Side-chain replacements in a nanobody against ribosomal protein uL24

The target is large ribosomal subunit protein uL24 from Wolbachia pipientis wMel.

Target sequence: MSAKIKSGDDVIVLTGKDKGKIGKVIKVIARDAKKKVIVSGVNVHKRHTKPKAGSSGGILNKELAIDISNVATLDPKYKTPTRVGFKVIDGRKVRFAKVSGEVID

Starting nanobody, numbered sequentially rather than by an antibody scheme: QVQLVESGGGLVQAGGSLRLSCAASGFINSDNVFAWFRRAPGKEREFVAAIMVGSGNTFYTDSVKGRFTISRDHAKNTVSLQMNSLRPEDTAVYYCATGNMSKPEYYWGQGTRVTVSA

Here is the predicted structure of the unmutated complex.
Amino acid sequence: MSAKIKSGDDVIVLTGKDKGKIGKVIKVIARDAKKKVIVSGVNVHKRHTKPKAGSSGGILNKELAIDISNVATLDPKYKTPTRVGFKVIDGRKVRFAKVSGEVID
Amino acid sequence: QVQLVESGGGLVQAGGSLRLSCAASGFINSDNVFAWFRRAPGKEREFVAAIMVGSGNTFYTDSVKGRFTISRDHAKNTVSLQMNSLRPEDTAVYYCATGNMSKPEYYWGQGTRVTVSA
């Protein structure tokens, strides 16, 4: 699968309440029409765990997915937003940052 | 092609403020990202701050967060860096730069010197 954004990539959030935040991609949820990403420190929600007999509940912080169109990849050289292209090196298709030309993979 | 000219550098005491400006000429569209970089004596050029033309999104290196503000005046095609609470370690030549997210093009200004005295 030729994905422009992969786990471990540095991205910046373009819209919404987390606009301007930078984080690493934890997970890509890729379905053909509904691509989403989970980004470290982004779209964090409190989750209340319910009390059970013998234990109390608690509050957990968990990153929820956002639409992949709401993030941009950060160029590894310039640390600014970039679009991602593909090129072939040694017979393998690799991703590169369009602004700098640097390989991301 | 794009040409960038920085201005506003100078000598300032620690705790003071300066406002840098970057005048851009040439074709700029919504895919452009403007950035400020700096090079301290004896060091590599480092990223300071950036603004995306299309969205207005800004971001900063950690050492300047809360002190520096990047902004853009669309009508004058200028990008500014407001630098508050300046420290001696902010002493550097500051460079304006722009790239386009869709093209392998990157342009640099000649730089403007900022000196922060103790």
């Amino acid at each position: 699968m030729s994905a422009k954004i992969k786990s471990g990539d540095d991205v910046i959030v373009l819209t919404g309440k987390d606009k301007g935040k930078i984080g690493k991609v934890i997970k890509v949820i890729a379905r053909d029409a509904k691509k989403k990403v989970i980004v470290s420190g982004v779209n964090v929600h409190k989750r209340h765990t319910k009390p059970k007999a013998g234990s109390s509940g608690g509050i957990l912080n968990k990153e929820l997915a956002i639409d992949i169109s709401n993030v941009a990849t950060l160029d590894p050289k310039y640390k600014t937003p970039t679009r991602v292209g593909f090129k072939v090196i040694d017979g393998r298709k690799v991703r590169f940052a369009k602004v700098s030309g640097e390989v991301i993979d | 092609q794009v040409q960038l000219v920085e201005s506003g550098g100078g000598l300032v005491q620690a705790g003071g403020s300066l406002r840098l400006s970057c005048a851009a000429s040439g074709f700029i569209n919504s895919d452009n990202v403007f950035a400020w970089f700096r090079r301290a004596p004896g060091k590599e050029r480092e990223f300071v701050a950036a603004i995306m033309v299309g969205s207005g999104n800004t971001f900063y290196t950690d050492s300047v967060k809360g002190r520096f503000t990047i902004s853009r005046d669309h009508a004058k095609n200028t990008v500014s860096l407001q630098m508050n609470s300046l420290r001696p370690e902010d002493t550097a030549v500051y460079y304006c730069a722009t790239g386009n997210m869709s093209k392998p093009e990157y342009y640099w200004g000649q730089g403007t010197r900022v000196t922060v005295s103790a």

All structures and binding effects here are computed, and would need to be confirmed by experiment.

Step 1. Does replacing Asn57 with Val, in the binder's CDR2, favour binding or disfavour it?

Prediction: It favours binding greatly, and this variant becomes the reference, the design on which further replacements are made and judged. Asn57 hydrogen-bonds to target Lys19 and the backbone of Leu14. Valine gives up those bonds but still rests against both residues, which suggests that nonpolar contact with leucine and the lysine's carbon chain suits this spot better. A new hydrogen bond from binder Tyr106 to target Thr80 may also contribute.

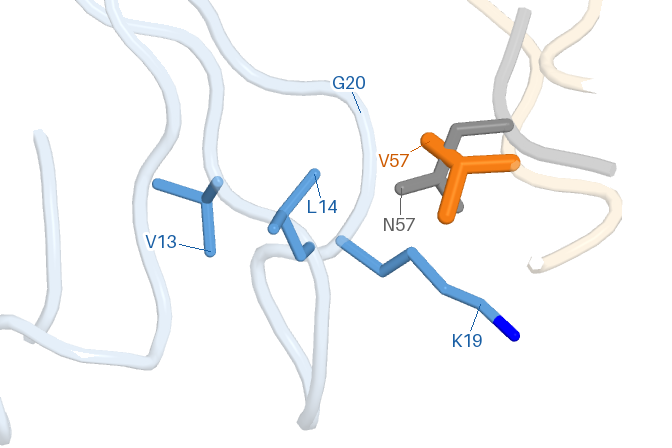
Asn57 to Val, with the old side chain in grey, the new in orange, and target Val13, Leu14, Lys19 and Gly20 in blue. Each close-up shows one of several predicted models, with close polar atoms joined by dashes; the text counts only contacts that most of the models share.

Step 2. A colleague thinks that Ser102 to Pro, in CDR3, binds more poorly than the reference. Is that so?

Prediction: No, computed binding is comparable, and Ser102 stays. Serine's hydrogen bond to target Arg83 gives way to proline packing against the same residue, so that bond appears dispensable.

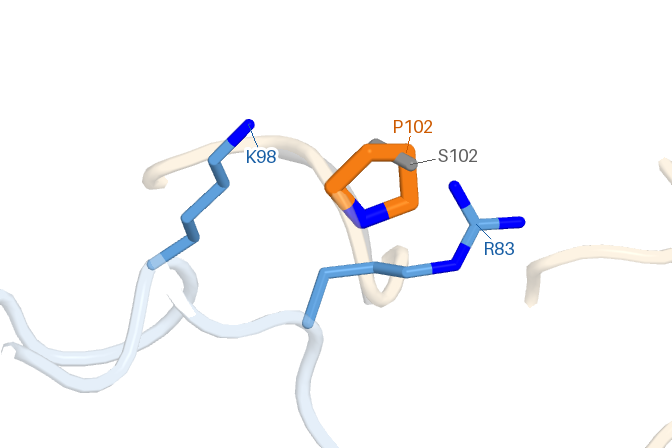
Ser102 to Pro, beside target Arg83 and Lys98.

Step 3. Is Met101 to Tyr, in CDR3, expected to enhance or reduce affinity?

Prediction: It is expected to reduce it sharply, so Met101 stays. Methionine lies against target Pro81 and Thr82, and its backbone hydrogen-bonds to that of Arg83. Tyrosine keeps the bond and the Pro81 contact but leans on Arg83 instead of Thr82. Binder Asp31, Val33 and Phe47 also lose contacts, so the rigid ring may fit only by unsettling its surroundings.

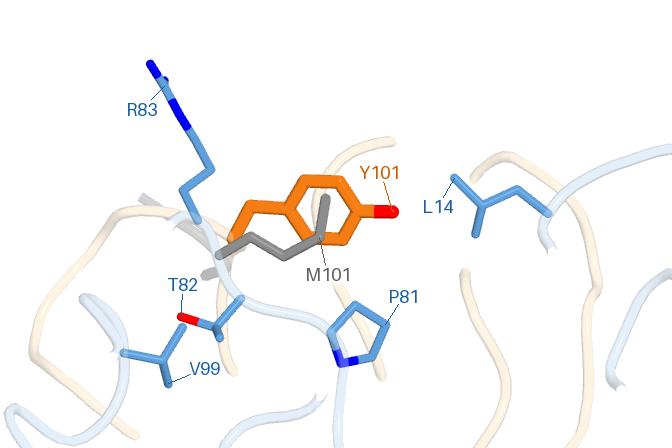
Met101 to Tyr, near target Pro81, Thr82 and Arg83.

Step 4. Do Ser55 to Asn and Phe59 to Leu, made together in CDR2, favour binding or disfavour it?

Prediction: They favour it, and both enter the reference. Ser55 has no lasting contact, and asparagine only grazes target Leu14 and Lys19. Leu59 keeps phenylalanine's contacts with target Ile12, Ile22 and Pro81 while losing Gly20, and binder Val57 now reaches Ile12 too. The smaller leucine may settle more easily into this hydrophobic patch, though this step cannot separate the two replacements.

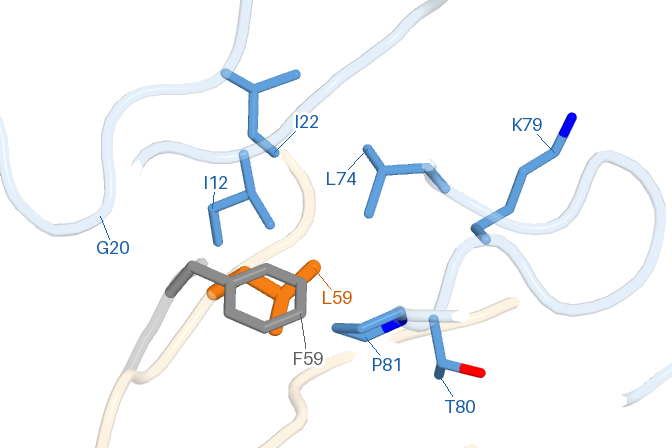
Phe59 to Leu, with target residues including Ile12, Gly20, Ile22 and Pro81.

Step 5. Is it true, as my colleague suspects, that Met101 to Gln weakens binding relative to the reference?

Prediction: No, modelled binding is about the same, and Met101 remains. Glutamine reproduces the packing against target Pro81 and Thr82 and the backbone bond to Arg83. Its similar length and flexibility seem to matter more than its greater polarity.

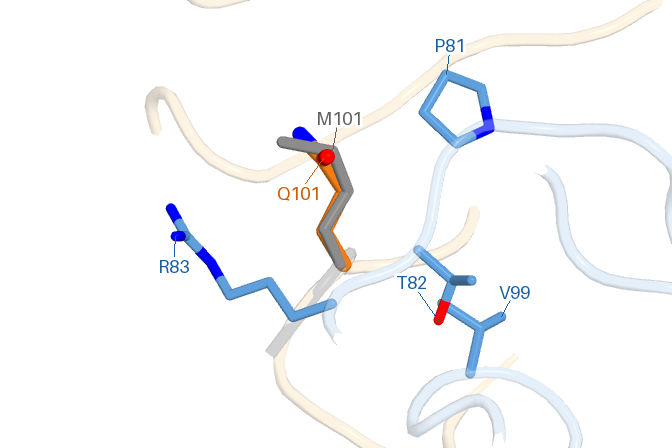
Met101 to Gln, beside target Pro81, Thr82, Arg83 and Val99.

Step 6. Should Met101 to Asn combined with Ser102 to Glu raise or lower affinity?

Prediction: The pair is expected to lower it greatly, and neither is kept. In the reference, these positions engage target Pro81, Thr82 and Arg83. The variant cannot be placed reliably on the target, so its contacts offer no explanation, and neither replacement can be blamed alone.

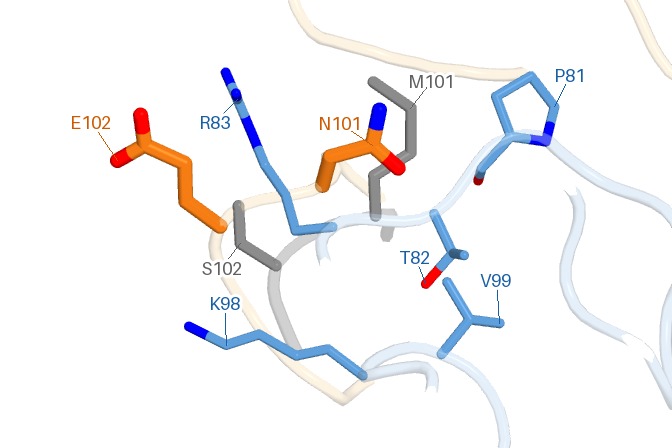
Met101 to Asn and Ser102 to Glu, with target Pro81, Thr82, Arg83, Lys98 and Val99.

Step 7. Does Leu59 to Val help binding or hinder it?

Prediction: It hinders binding severely, and Leu59 stays. Valine still touches target Ile12 and Pro81 but no longer Ile22, so it is probably too short to fill the patch. Farther away, some contacts form, but binder Tyr106 loses its hydrogen bond to target Thr80 and binder Trp108 parts from target Tyr78.

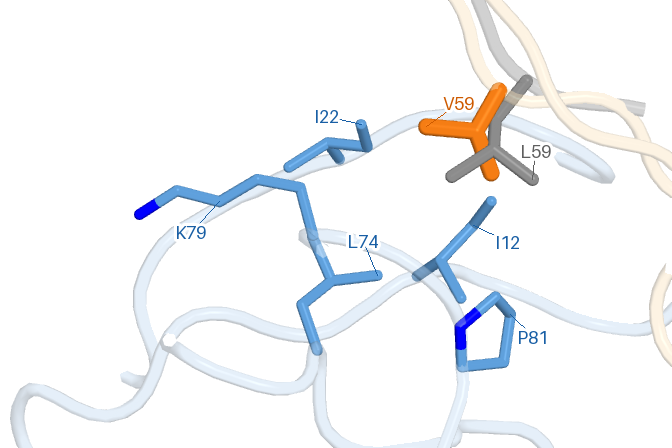
Leu59 to Val, near target Ile12, Ile22 and Pro81.

Step 8. My colleague expects Glu105 to Asn, in CDR3, to bind less well than the reference. Would you agree?

Prediction: No, it is predicted to bind slightly more strongly, and Asn105 joins the reference. Glutamate only brushes target Val99, whereas Asn105 makes a backbone-to-backbone hydrogen bond with it. The side chain's role is presumably indirect, with a shorter, uncharged residue letting the main chains approach.

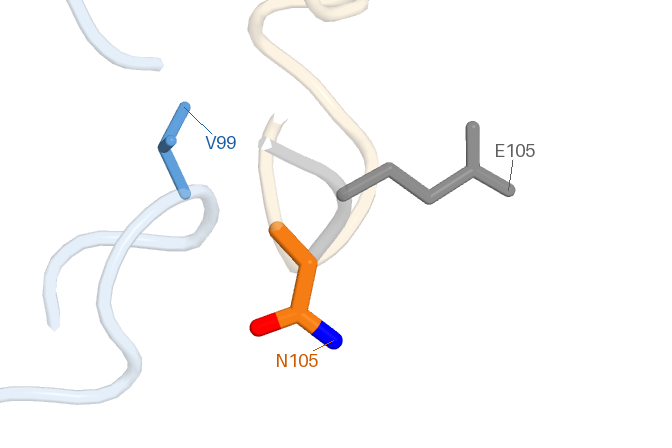
Glu105 to Asn, beside target Val99.

Step 9. Is returning Leu59 to Phe expected to be affinity-enhancing or affinity-reducing?

Prediction: It is expected to be reducing, and Leu59 is retained. The ring touches target Ile12 and Pro81 but exchanges Ile22 for Thr80, while binder Val57 loses its own contact with Ile12. With Asn55 held constant, this supports a role for leucine in step 4. Phenylalanine does reach Ile22 in earlier designs, so the likelier difficulty is its bulk and shape.

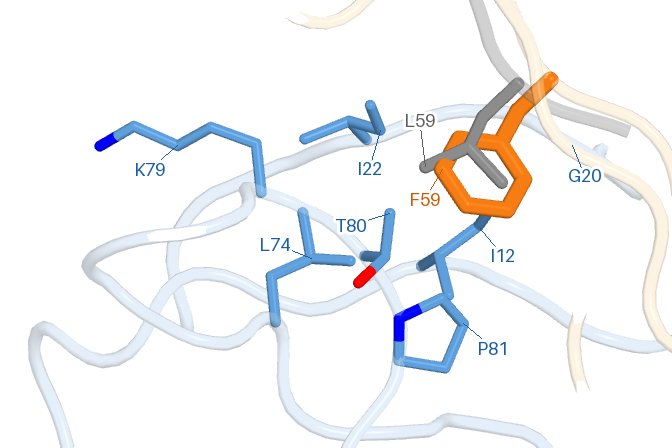
Leu59 to Phe, with target residues including Ile12, Ile22, Thr80 and Pro81.

Step 10. Does Met101 to Glu favour binding or disfavour it?

Prediction: It disfavours it, leaving the reference unchanged. Glutamate keeps the backbone bond to target Arg83 but loses methionine's packing against Pro81, Thr82 and Arg83, and forms no salt bridge with the arginine. Since the similarly shaped glutamine is tolerated, the cost of partly burying a charge is a plausible cause.

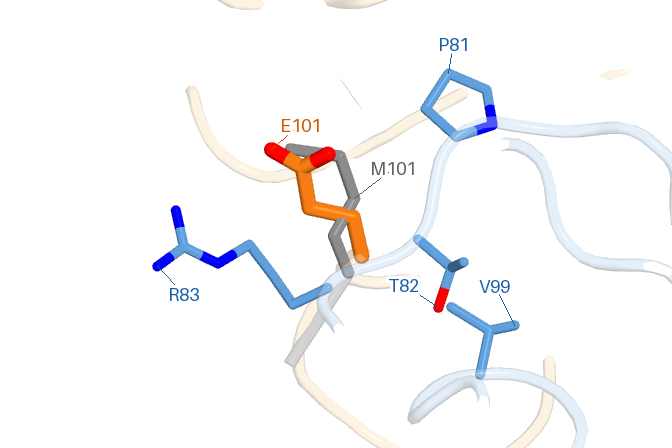
Met101 to Glu, near target Pro81, Thr82, Arg83 and Val99.

Step 11. Is my colleague correct that the Asn105 to Phe variant binds more poorly than the reference?

Prediction: Yes, computed binding is far weaker, and Asn105 stays. Phenylalanine lies against target Thr80 and Val99, but the backbone bond to Val99 disappears, and binder Val57 loses target Leu14. The ring seems to shift the binder, at a cost that its new packing does not repay.

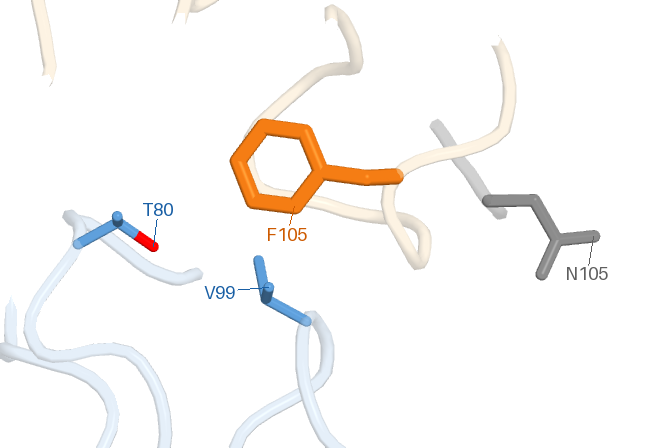
Asn105 to Phe beside target Thr80 and Val99, with the old binder overlaid on the new pose.

Step 12. Would Asp31 to Tyr, in CDR1, be expected to enhance or reduce affinity?

Prediction: It is expected to do neither, and Asp31 remains. Aspartate forms a salt bridge with target Arg83, while tyrosine finds no stable partner. The bridge apparently adds little, although new contacts from binder Asn55 and Ser102 may offset its loss.

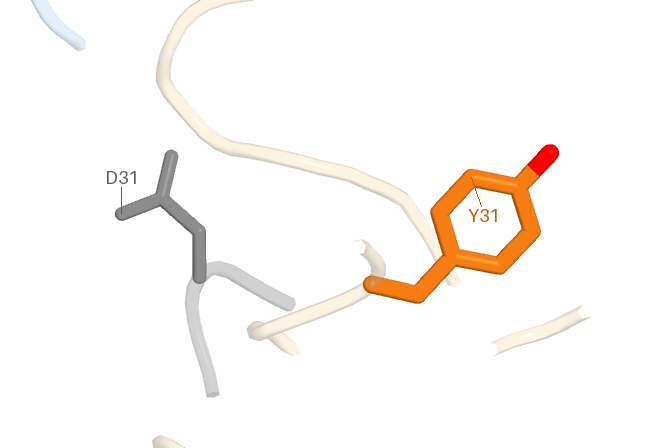
Asp31 to Tyr, with the old binder overlaid on the new pose and no target residue near enough to show.

Step 13. Does Met101 to Trp work for binding or against it?

Prediction: It works slightly in its favour, and Trp101 enters the reference. Tryptophan preserves the packing against target Pro81, Thr82 and Arg83 and the backbone bond, and extends to Ala72. That broader coverage may outweigh the contacts lost by binder Asp31 and Val33. Aromatic character alone cannot be the reason, since tyrosine, which misses Thr82, fares badly.

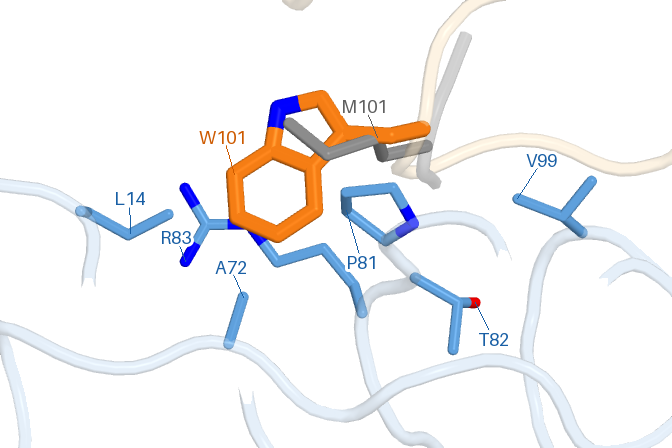
Met101 to Trp, with target residues including Ala72, Pro81, Thr82 and Arg83.

Step 14. My colleague believes that Trp101 to Leu weakens binding. What is your opinion?

Prediction: Your colleague's view holds: modelled binding is weaker, and Trp101 stays. Leucine keeps the contact with target Pro81 and the backbone bond to Arg83, and touches target Met1, but no longer packs against Ala72, Thr82 or Arg83. Being hydrophobic seems insufficient without the reach to cover this surface.

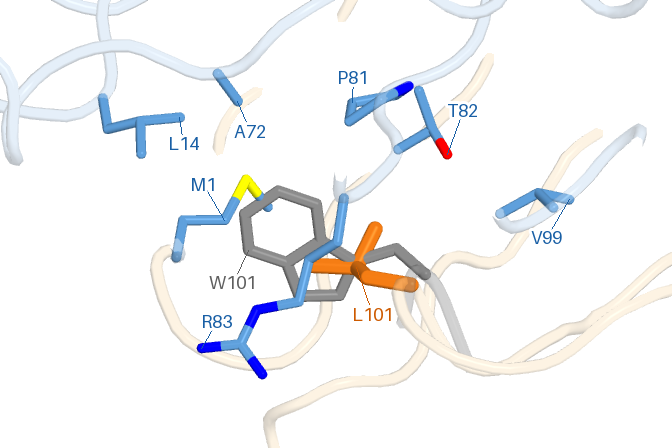
Trp101 to Leu, near target Met1, Ala72, Pro81, Thr82 and Arg83.

The best design overall is that of step 13, which carries Ser55 to Asn, Asn57 to Val, Phe59 to Leu, Met101 to Trp and Glu105 to Asn. It is predicted to bind far better than the starting nanobody.

Its sequence: QVQLVESGGGLVQAGGSLRLSCAASGFINSDNVFAWFRRAPGKEREFVAAIMVGNGVTLYTDSVKGRFTISRDHAKNTVSLQMNSLRPEDTAVYYCATGNWSKPNYYWGQGTRVTVSA

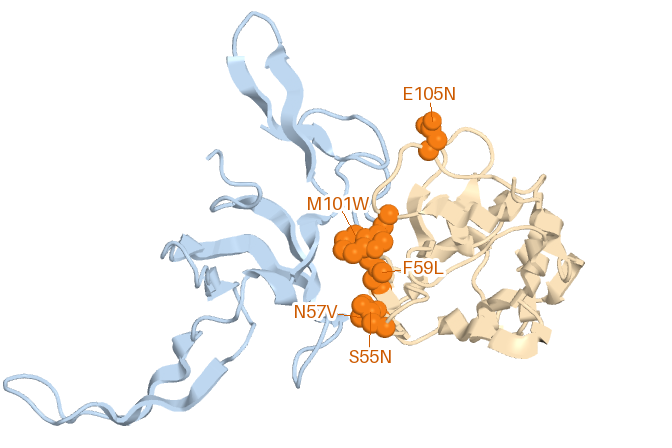
The whole final complex, with the target in pale blue, the binder in pale orange and the side chains that differ from the start as orange spheres.

Against this target, the predictions favour closely fitted aliphatic side chains in CDR2: valine at 57 against target Ile12, Leu14 and Lys19, and leucine at 59 against target Ile12, Ile22 and Pro81. In CDR3, they favour a residue at 101 that covers target Pro81 and Thr82 while its backbone bonds to Arg83. Tryptophan leads narrowly, with methionine and glutamine also serviceable. At 105 they favour asparagine, which permits a backbone bond to target Val99. Binder Phe37, Phe47, Met52, Tyr106 and Trp108 complete the interface, mostly along the target loop from Tyr78 to Pro81, but their alternatives are untested.

The predictions argue against asparagine at 57, valine or phenylalanine at 59, phenylalanine at 105, and side chains at 101 that lose target Thr82, as tyrosine, glutamate and leucine do. The pairing of Asn101 with Glu102 also fares badly. Polar bonds from binder positions 31 and 102 to target Arg83 appear to matter less than well-fitted packing.